Substitutions in an antibody Fv designed against antitoxin VapB2

The target was the antitoxin VapB2 from Mycobacterium tuberculosis: MSDVLIRDIPDDVLASLDAIAARLGLSRTEYIRRRLAQDAQTARVTVTAADLRRLRGAVAGLGDPELMRQAWR

The starting antibody Fv was: VH: QVQLVQSGAEVKKPGASVKVSCKASGYTFTSSLMHWVRQAPGQGLEWIGYILVKYGFTYYNQKFKNRVTMTRDTSTSTAYMELSRLRSEDTAVYYCARQKIPSGDEITMDVIWGQGTTLTVSS VL: DIQMTQSPSSLSASVGDRVTITCKASQSVYLLGLNFLNWYQQKPGKAPKLLIYAASNLQSGVPSRFSGSGSGTDFTLTISPVQAEDFATYYCQQTVDVPITFGAGTKLELK

Predicted starting complex, target first:
Amino acid sequence: MSDVLIRDIPDDVLASLDAIAARLGLSRTEYIRRRLAQDAQTARVTVTAADLRRLRGAVAGLGDPELMRQAWR
Amino acid sequence: QVQLVQSGAEVKKPGASVKVSCKASGYTFTSSLMHWVRQAPGQGLEWIGYILVKYGFTYYNQKFKNRVTMTRDTSTSTAYMELSRLRSEDTAVYYCARQKIPSGDEITMDVIWGQGTTLTVSS
Amino acid sequence: DIQMTQSPSSLSASVGDRVTITCKASQSVYLLGLNFLNWYQQKPGKAPKLLIYAASNLQSGVPSRFSGSGSGTDFTLTISPVQAEDFATYYCQQTVDVPITFGAGTKLELK
């Protein structure tokens, strides 16, 4: 069991993650943990450029409805 | 005790606006989403949108996008929903519903509803 | 948008019966290892009350005669045995995507 500290995350990104997580009944931490676990599981089976773009989109554009539609696909 | 108390019933004419209030007590107001949901007479539930109370970030159901505004006042622990250009089909009971932002490792749902505010829109 | 189709729209039952209510989503509500499907109970003149969250988790204070099951697009609420206080309208709700949507409701009436 390991902890990771990620610095310099924009406030609007954190706010967007909080809104998505809360709607799902998850804390921010639990939402992020589940996203990381799912991405790592995909990496062990197959990793594609689309998976990496989806991860990037979810972190960078959660306040933008167009990017939200593309994120984590 | 967690409580949401909404403003009283409203009667409006078509074309008017209404602003419904939802006063929260018994919990940390800023650690929540506030949803608004309506129910027309004899009909089901329809989600209008939410406000993330801490930041004031809103997301509206597209059906209402150009007619609804959700705000809050953290100094009075009160959320507001304003609906403009009212029509007769806006006649409904309007509910606020607070969803607690969880802090644990497991999924939890902690949702508390206000008593509802009846809006009647008639000419 | 994800459309939620409940059936039946109404049903009659006696105290002691086993009742099932179904909910079908137009798209999967499965995300991140969970099914984001909730069940609400509503009595006339009252706000909805959450019974089941994430398809099968019983909300605190809700009797164990209520249970939820299903995955993906097909979900069931079961009440067994039905009690006098269970006559109400039941709604499913998905929260996996916005707009959040509800089923049209199932009215459970005393036979």

The site comprised a helical stretch from A15 to L24, a loop from G25 to S27, and a second helical stretch from R28 to Q38. Binder residues carry H: or L: for the heavy or light chain, and target residues have no prefix. Numbering is sequential along each chain and follows no antibody scheme. All structures and changes in binding were predicted by computation, and none was measured in the laboratory.

Round 1 combined H:I107Y and H:T108P in CDR-H3, where the isoleucine lay against L26 and the threonine shared a backbone hydrogen bond with G25. The calculation was indifferent to the pair, so the start remained the working design. The tyrosine only grazed G25, and proline, which has no backbone NH, lost the bond. New contacts at H:F57 may have compensated.

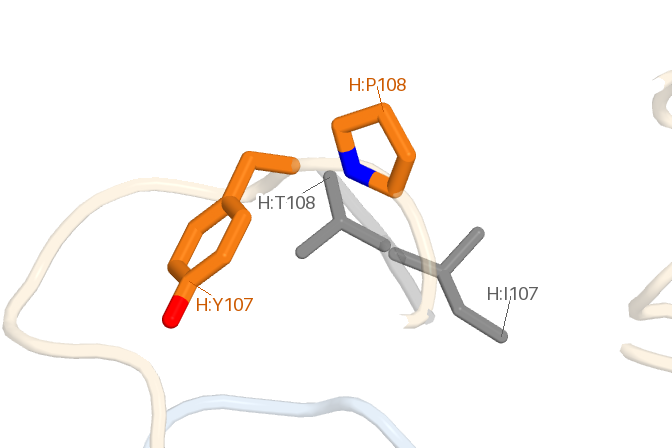
H:I107Y and H:T108P with the old binder laid onto the new pose, old side chains gray and new ones orange; target residues, blue in close-ups, are too distant to appear here. These views use one predicted model apiece and draw its polar contacts as dashes; the text counts only contacts that most of the models share.

Round 2 tested H:D105P, replacing an aspartate that formed a salt bridge with R33 but sat near the like charge of E30. The substitution was favored by the calculation and entered the working design. Proline made only marginal contact with either residue. Relief of repulsion or a stiffer loop may have helped in this background.

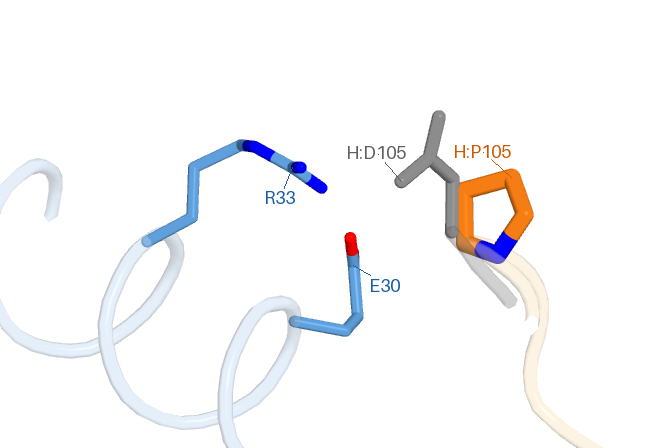
H:D105P beside E30 and R33.

In round 3, H:P102F replaced a proline resting on G25 and L26. It was computed to be unfavorable and was dropped. No reliable pose emerged, so contacts could not explain the result.

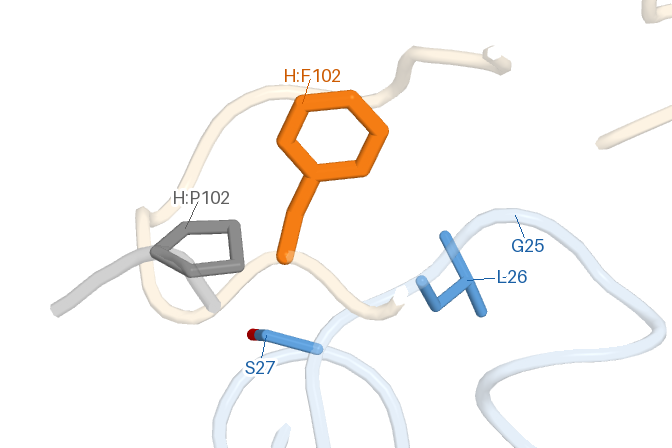
H:P102F with G25, L26 and S27.

Round 4 introduced H:P105R where proline lightly touched E30 and R33. The calculation disfavored it, and proline stayed. The arginine lay against R33, suggesting a penalty for bringing two positive charges together.

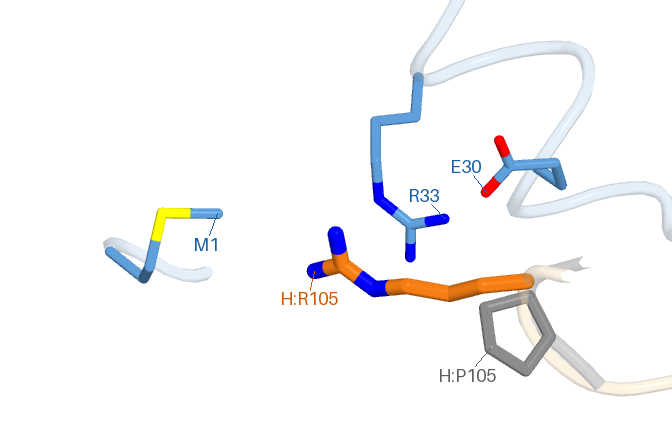
H:P105R with M1, E30 and R33.

Round 5 made L:I100Q in CDR-L3, at an isoleucine in contact with R23. It was computed to be neutral and was not kept. Glutamine scarcely reached R23, so close packing from this position appeared dispensable.

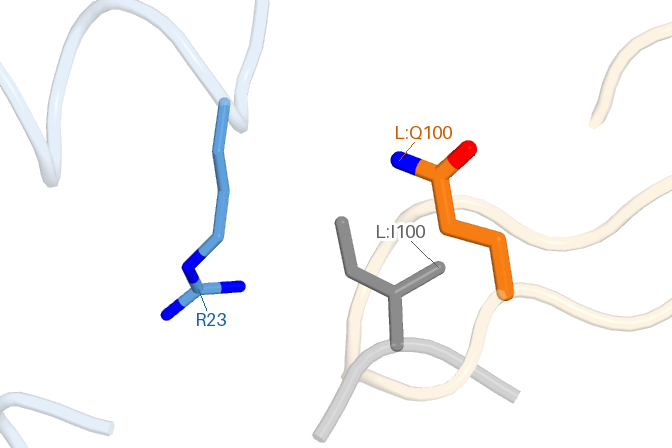
L:I100Q beside R23.

Round 6 paired H:G104H with L:V96A, at residues whose backbones hydrogen-bonded to S27 and R23, respectively. Predicted binding changed little, and the working design stood. Histidine lost the bond to S27, whereas alanine kept the one to R23, as a main-chain interaction often allows.

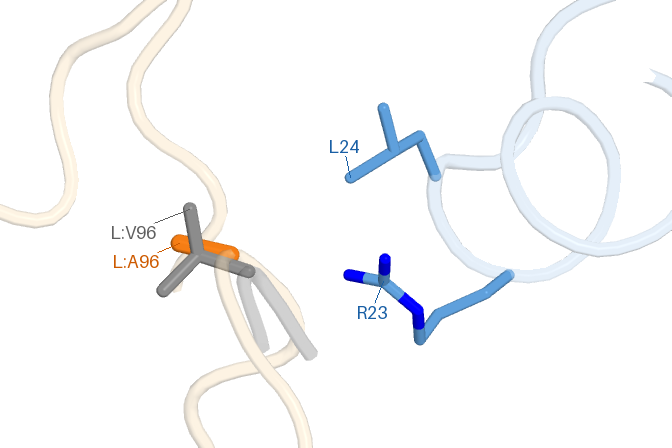
L:V96A with R23 and L24.

Round 7 joined H:V111I, at a position without steady target contact, to L:F36L, whose original ring rested on L24. The calculation showed no preference, and neither was retained. H:I111 likewise made no steady contact, while L:L36 still reached L24, apparently supplying enough nonpolar surface.

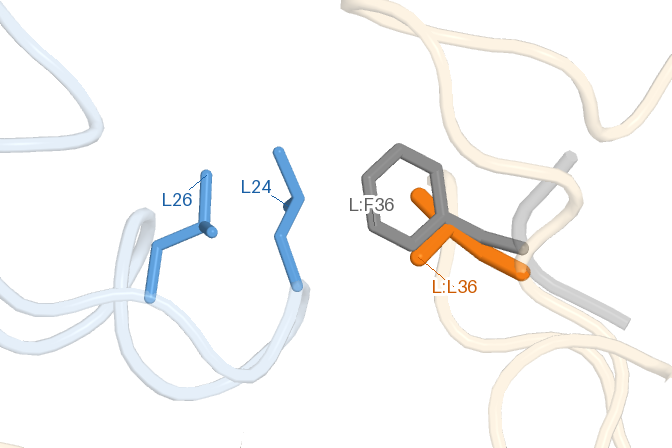
L:F36L with L24 and L26.

Round 8 introduced H:S103Y and H:P105Y, where serine had brushed S27 and proline had brushed E30 and R33. The pair was disfavored by the calculation and discarded. H:Y103 remained peripheral and H:Y105 settled against R33, while H:L33 lost R23 and both H:Y50 and H:F57 lost A19. The added bulk may have shifted the heavy chain, although neither tyrosine was tested alone.

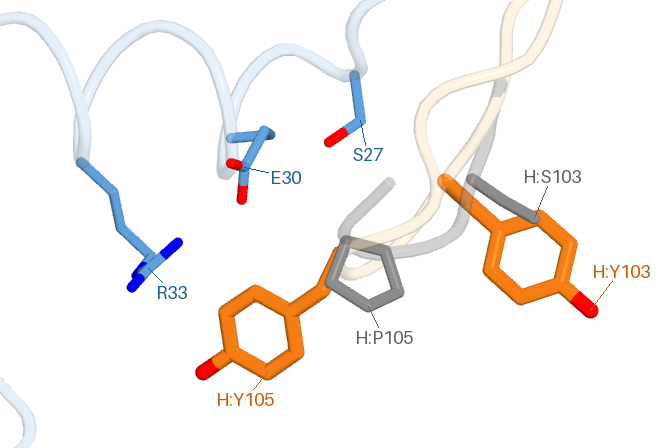
H:S103Y and H:P105Y with S27, E30 and R33.

Round 9 combined H:F57L in CDR-H2 with L:V98E in CDR-L3. The phenylalanine had covered S16 and A19, and the valine had touched R23. Computed to be favorable, both substitutions were carried forward. The glutamate kept the packing against R23 and added a salt bridge, the leucine met A15, and H:Y59 replaced H:Y50 against A19. Charge pairing was a plausible cause, but the two contributions were not separated.

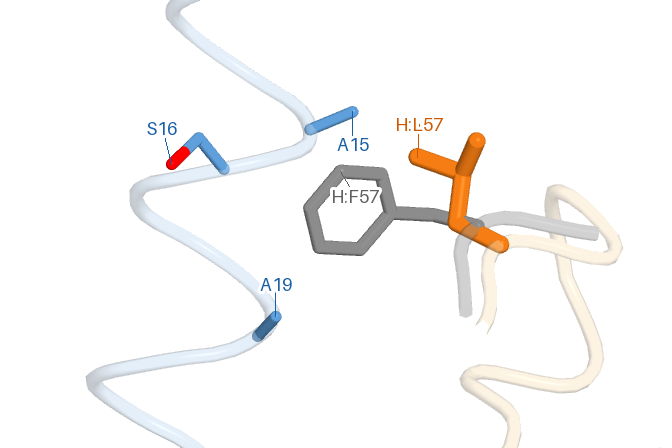
H:F57L with A15, S16 and A19.

Round 10 tested L:F36L alone, again removing the ring next to L24. The computed effect was negligible, and phenylalanine stayed. Leucine preserved the contact, suggesting that it did not require an aromatic side chain.

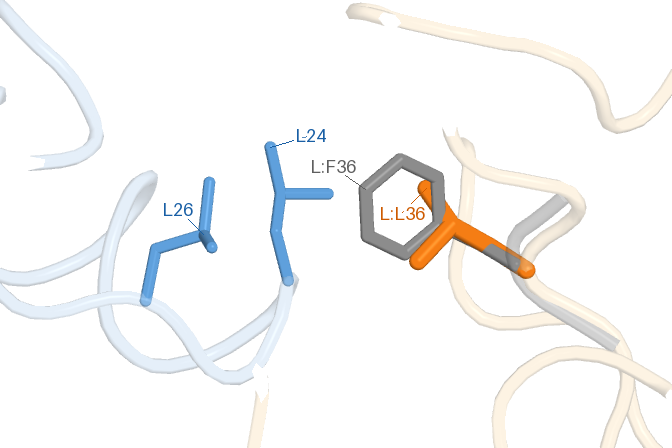
L:F36L near L24 and L26.

In round 11, H:S103T and H:I107P replaced a serine skimming S27 and an isoleucine lying across G25 and L26. The pair was neither favored nor disfavored by the calculation and was set aside. Threonine remained at the edge of S27, and proline kept the nonpolar contact with L26, which may have sufficed.

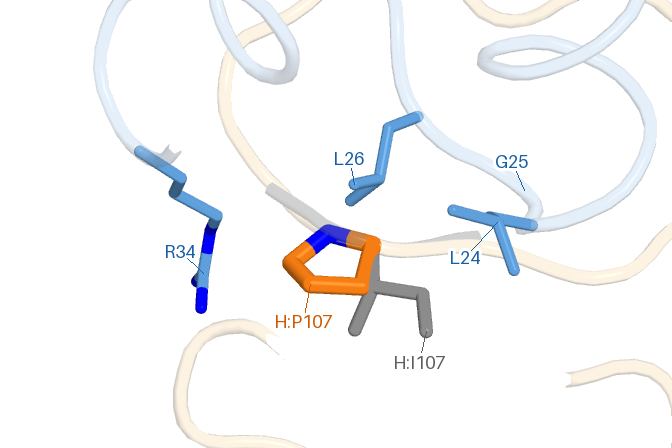
H:I107P with L24, G25, L26 and R34.

Round 12 brought together L:L31F and L:T95I. The leucine had only grazed L24 and R35, and the threonine had hydrogen-bonded to R23 through its backbone. The calculation favored the pair, and both joined the working design. Each new side chain pressed against L24, and L:I95 also lay along R23 while keeping the backbone bond. Fuller burial of the hydrophobic L24 probably helped, though neither substitution could be credited individually.

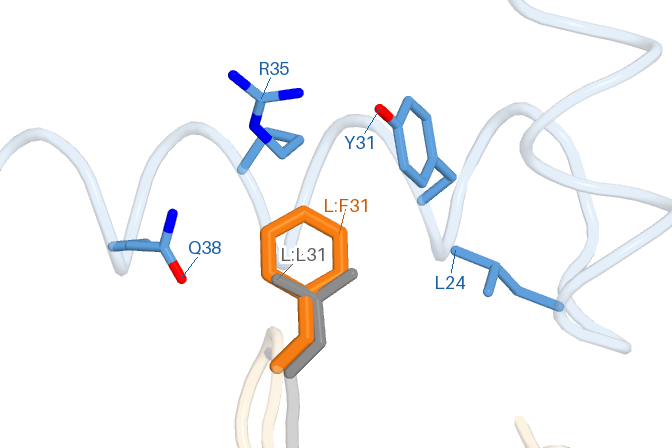
L:L31F with L24, Y31, R35 and Q38.

Round 13 combined H:I101V, at a residue touching A22, with H:I107P, at one touching G25 and L26. The result was computed to be about even, and both isoleucines remained. Valine still reached A22 and proline still reached L26, so smaller nonpolar residues seemed adequate.

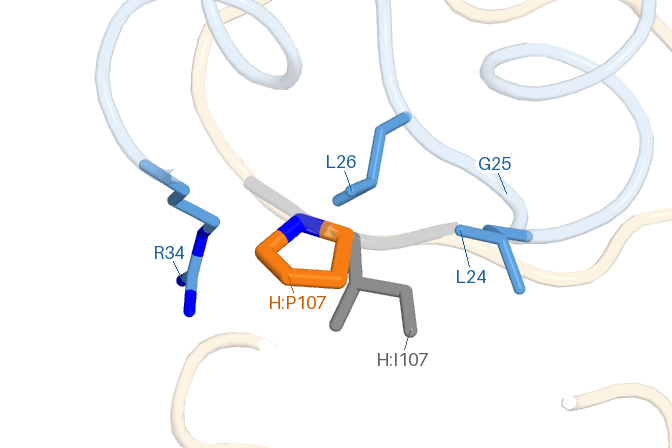
H:I107P near L24, G25, L26 and R34.

Round 14 paired H:P102H with L:F36L, altering the proline on G25 and L26 and the phenylalanine on L24. This was computed to be unfavorable, and neither was adopted. Histidine kept both contacts and hydrogen-bonded to the G25 backbone, but leucine now scarcely met L24. Because L:F36L had been tolerated earlier and H:P102F had not, losing the proline's loop constraint was the likelier cause.

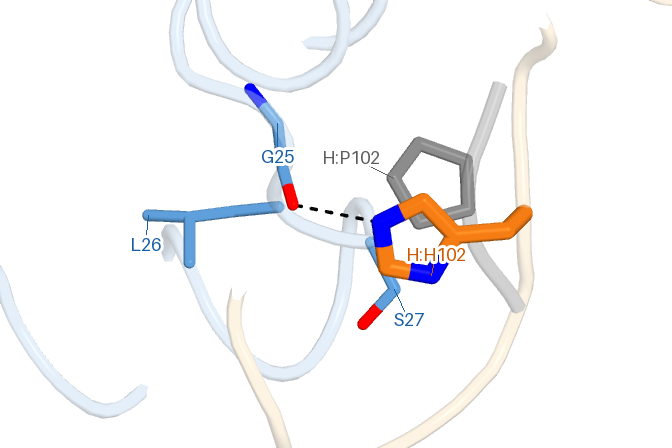
H:P102H with G25, L26 and S27.

Round 15 restored the starting aspartate through H:P105D, where proline only brushed E30. The calculation registered little difference, so proline stayed. The R33 salt bridge and the like charge near E30 both returned. The advantage of proline in round 2 thus seemed to depend on the rest of the design, for reasons these contacts did not reveal.

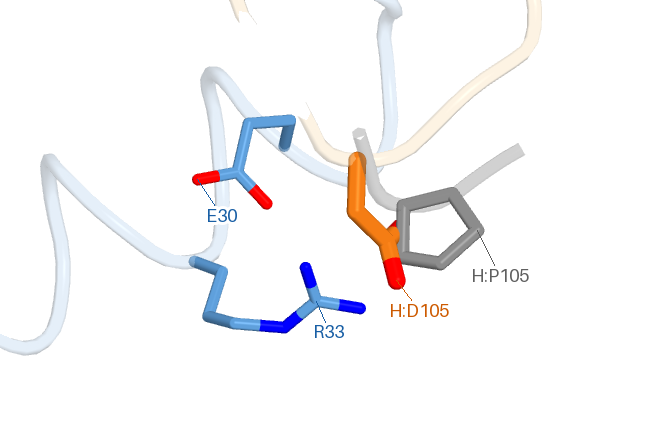
H:P105D beside E30 and R33.

Round 16 tested H:S32A, at a CDR-H1 residue with no steady target contact, alongside H:I107P, at the isoleucine on G25 and L26. Computed to be neutral, the pair left the working design unchanged. Alanine gained no steady contact, and proline again held L26 alone, apparently at little cost.

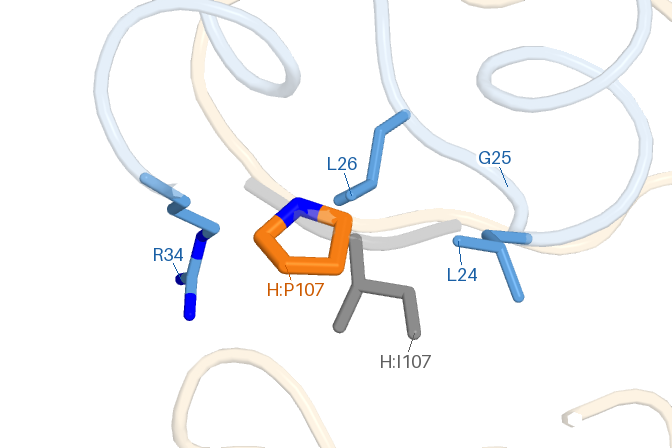
H:I107P alongside L24, G25, L26 and R34.

Round 17 made H:L33Y in CDR-H1, where leucine sat against A22 and R23. It was strongly disfavored by the calculation and was rejected. Tyrosine kept both contacts and hydrogen-bonded to both backbones, but H:Y50 lost R23, H:L57 lost A15, and H:Q99 lost its bond to the R23 backbone. New light-chain contacts with E66 and R69 suggested that the larger ring had disturbed the overall fit.

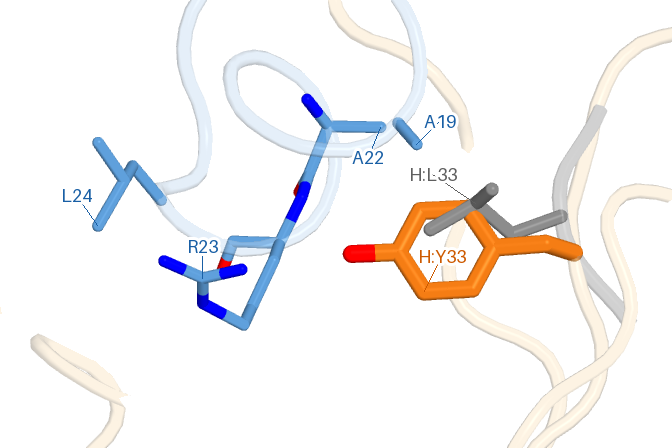
H:L33Y with A19, A22, R23 and L24.

The best design overall was the working design from round 12, carrying H:F57L, H:D105P, L:L31F, L:T95I and L:V98E. It was computed to be far more favorable than the start, and its interface was predicted with confidence. Its sequence was: VH: QVQLVQSGAEVKKPGASVKVSCKASGYTFTSSLMHWVRQAPGQGLEWIGYILVKYGLTYYNQKFKNRVTMTRDTSTSTAYMELSRLRSEDTAVYYCARQKIPSGPEITMDVIWGQGTTLTVSS VL: DIQMTQSPSSLSASVGDRVTITCKASQSVYFLGLNFLNWYQQKPGKAPKLLIYAASNLQSGVPSRFSGSGSGTDFTLTISPVQAEDFATYYCQQIVDEPITFGAGTKLELK

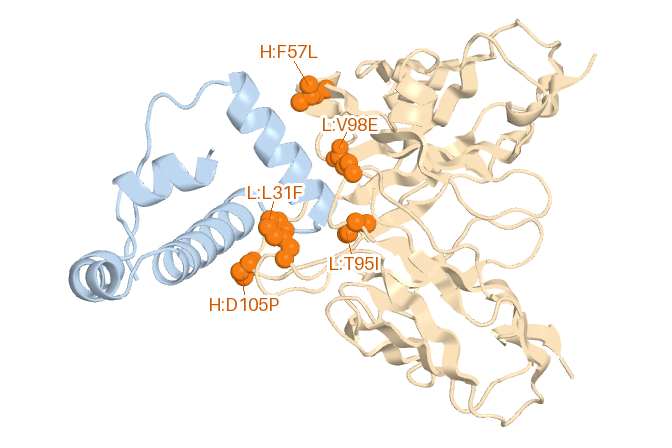
The final complex, with the target pale blue, the binder pale orange and side chains that differ from the start as orange spheres.

Taken together, the predictions favored a binder that enclosed R23 and L24. Around R23, this meant an acidic side chain at L:98, backbone hydrogen bonds from L:95 and L:96, and H:Q99 bonded to the backbone of A22 and R23. Around L24, it meant hydrophobic side chains: phenylalanine at L:31, isoleucine at L:95, and phenylalanine or, in some backgrounds, leucine at L:36. Leucines at H:33 and H:57 lay along the first helix, H:P102 and a nonpolar residue at H:107 covered the loop, and L:L32 and L:L34, which were never varied, met the second helix. The preferences at H:57 and L:98, and at L:31 and L:95, rested on paired substitutions.

The predictions argued most strongly against tyrosine at H:33, and also against arginine at H:105, paired tyrosines at H:103 and H:105, and both variants that replaced H:P102. An added hydrogen bond was not enough to make a variant favorable, and nearby contacts that a larger side chain might displace appeared to matter as well.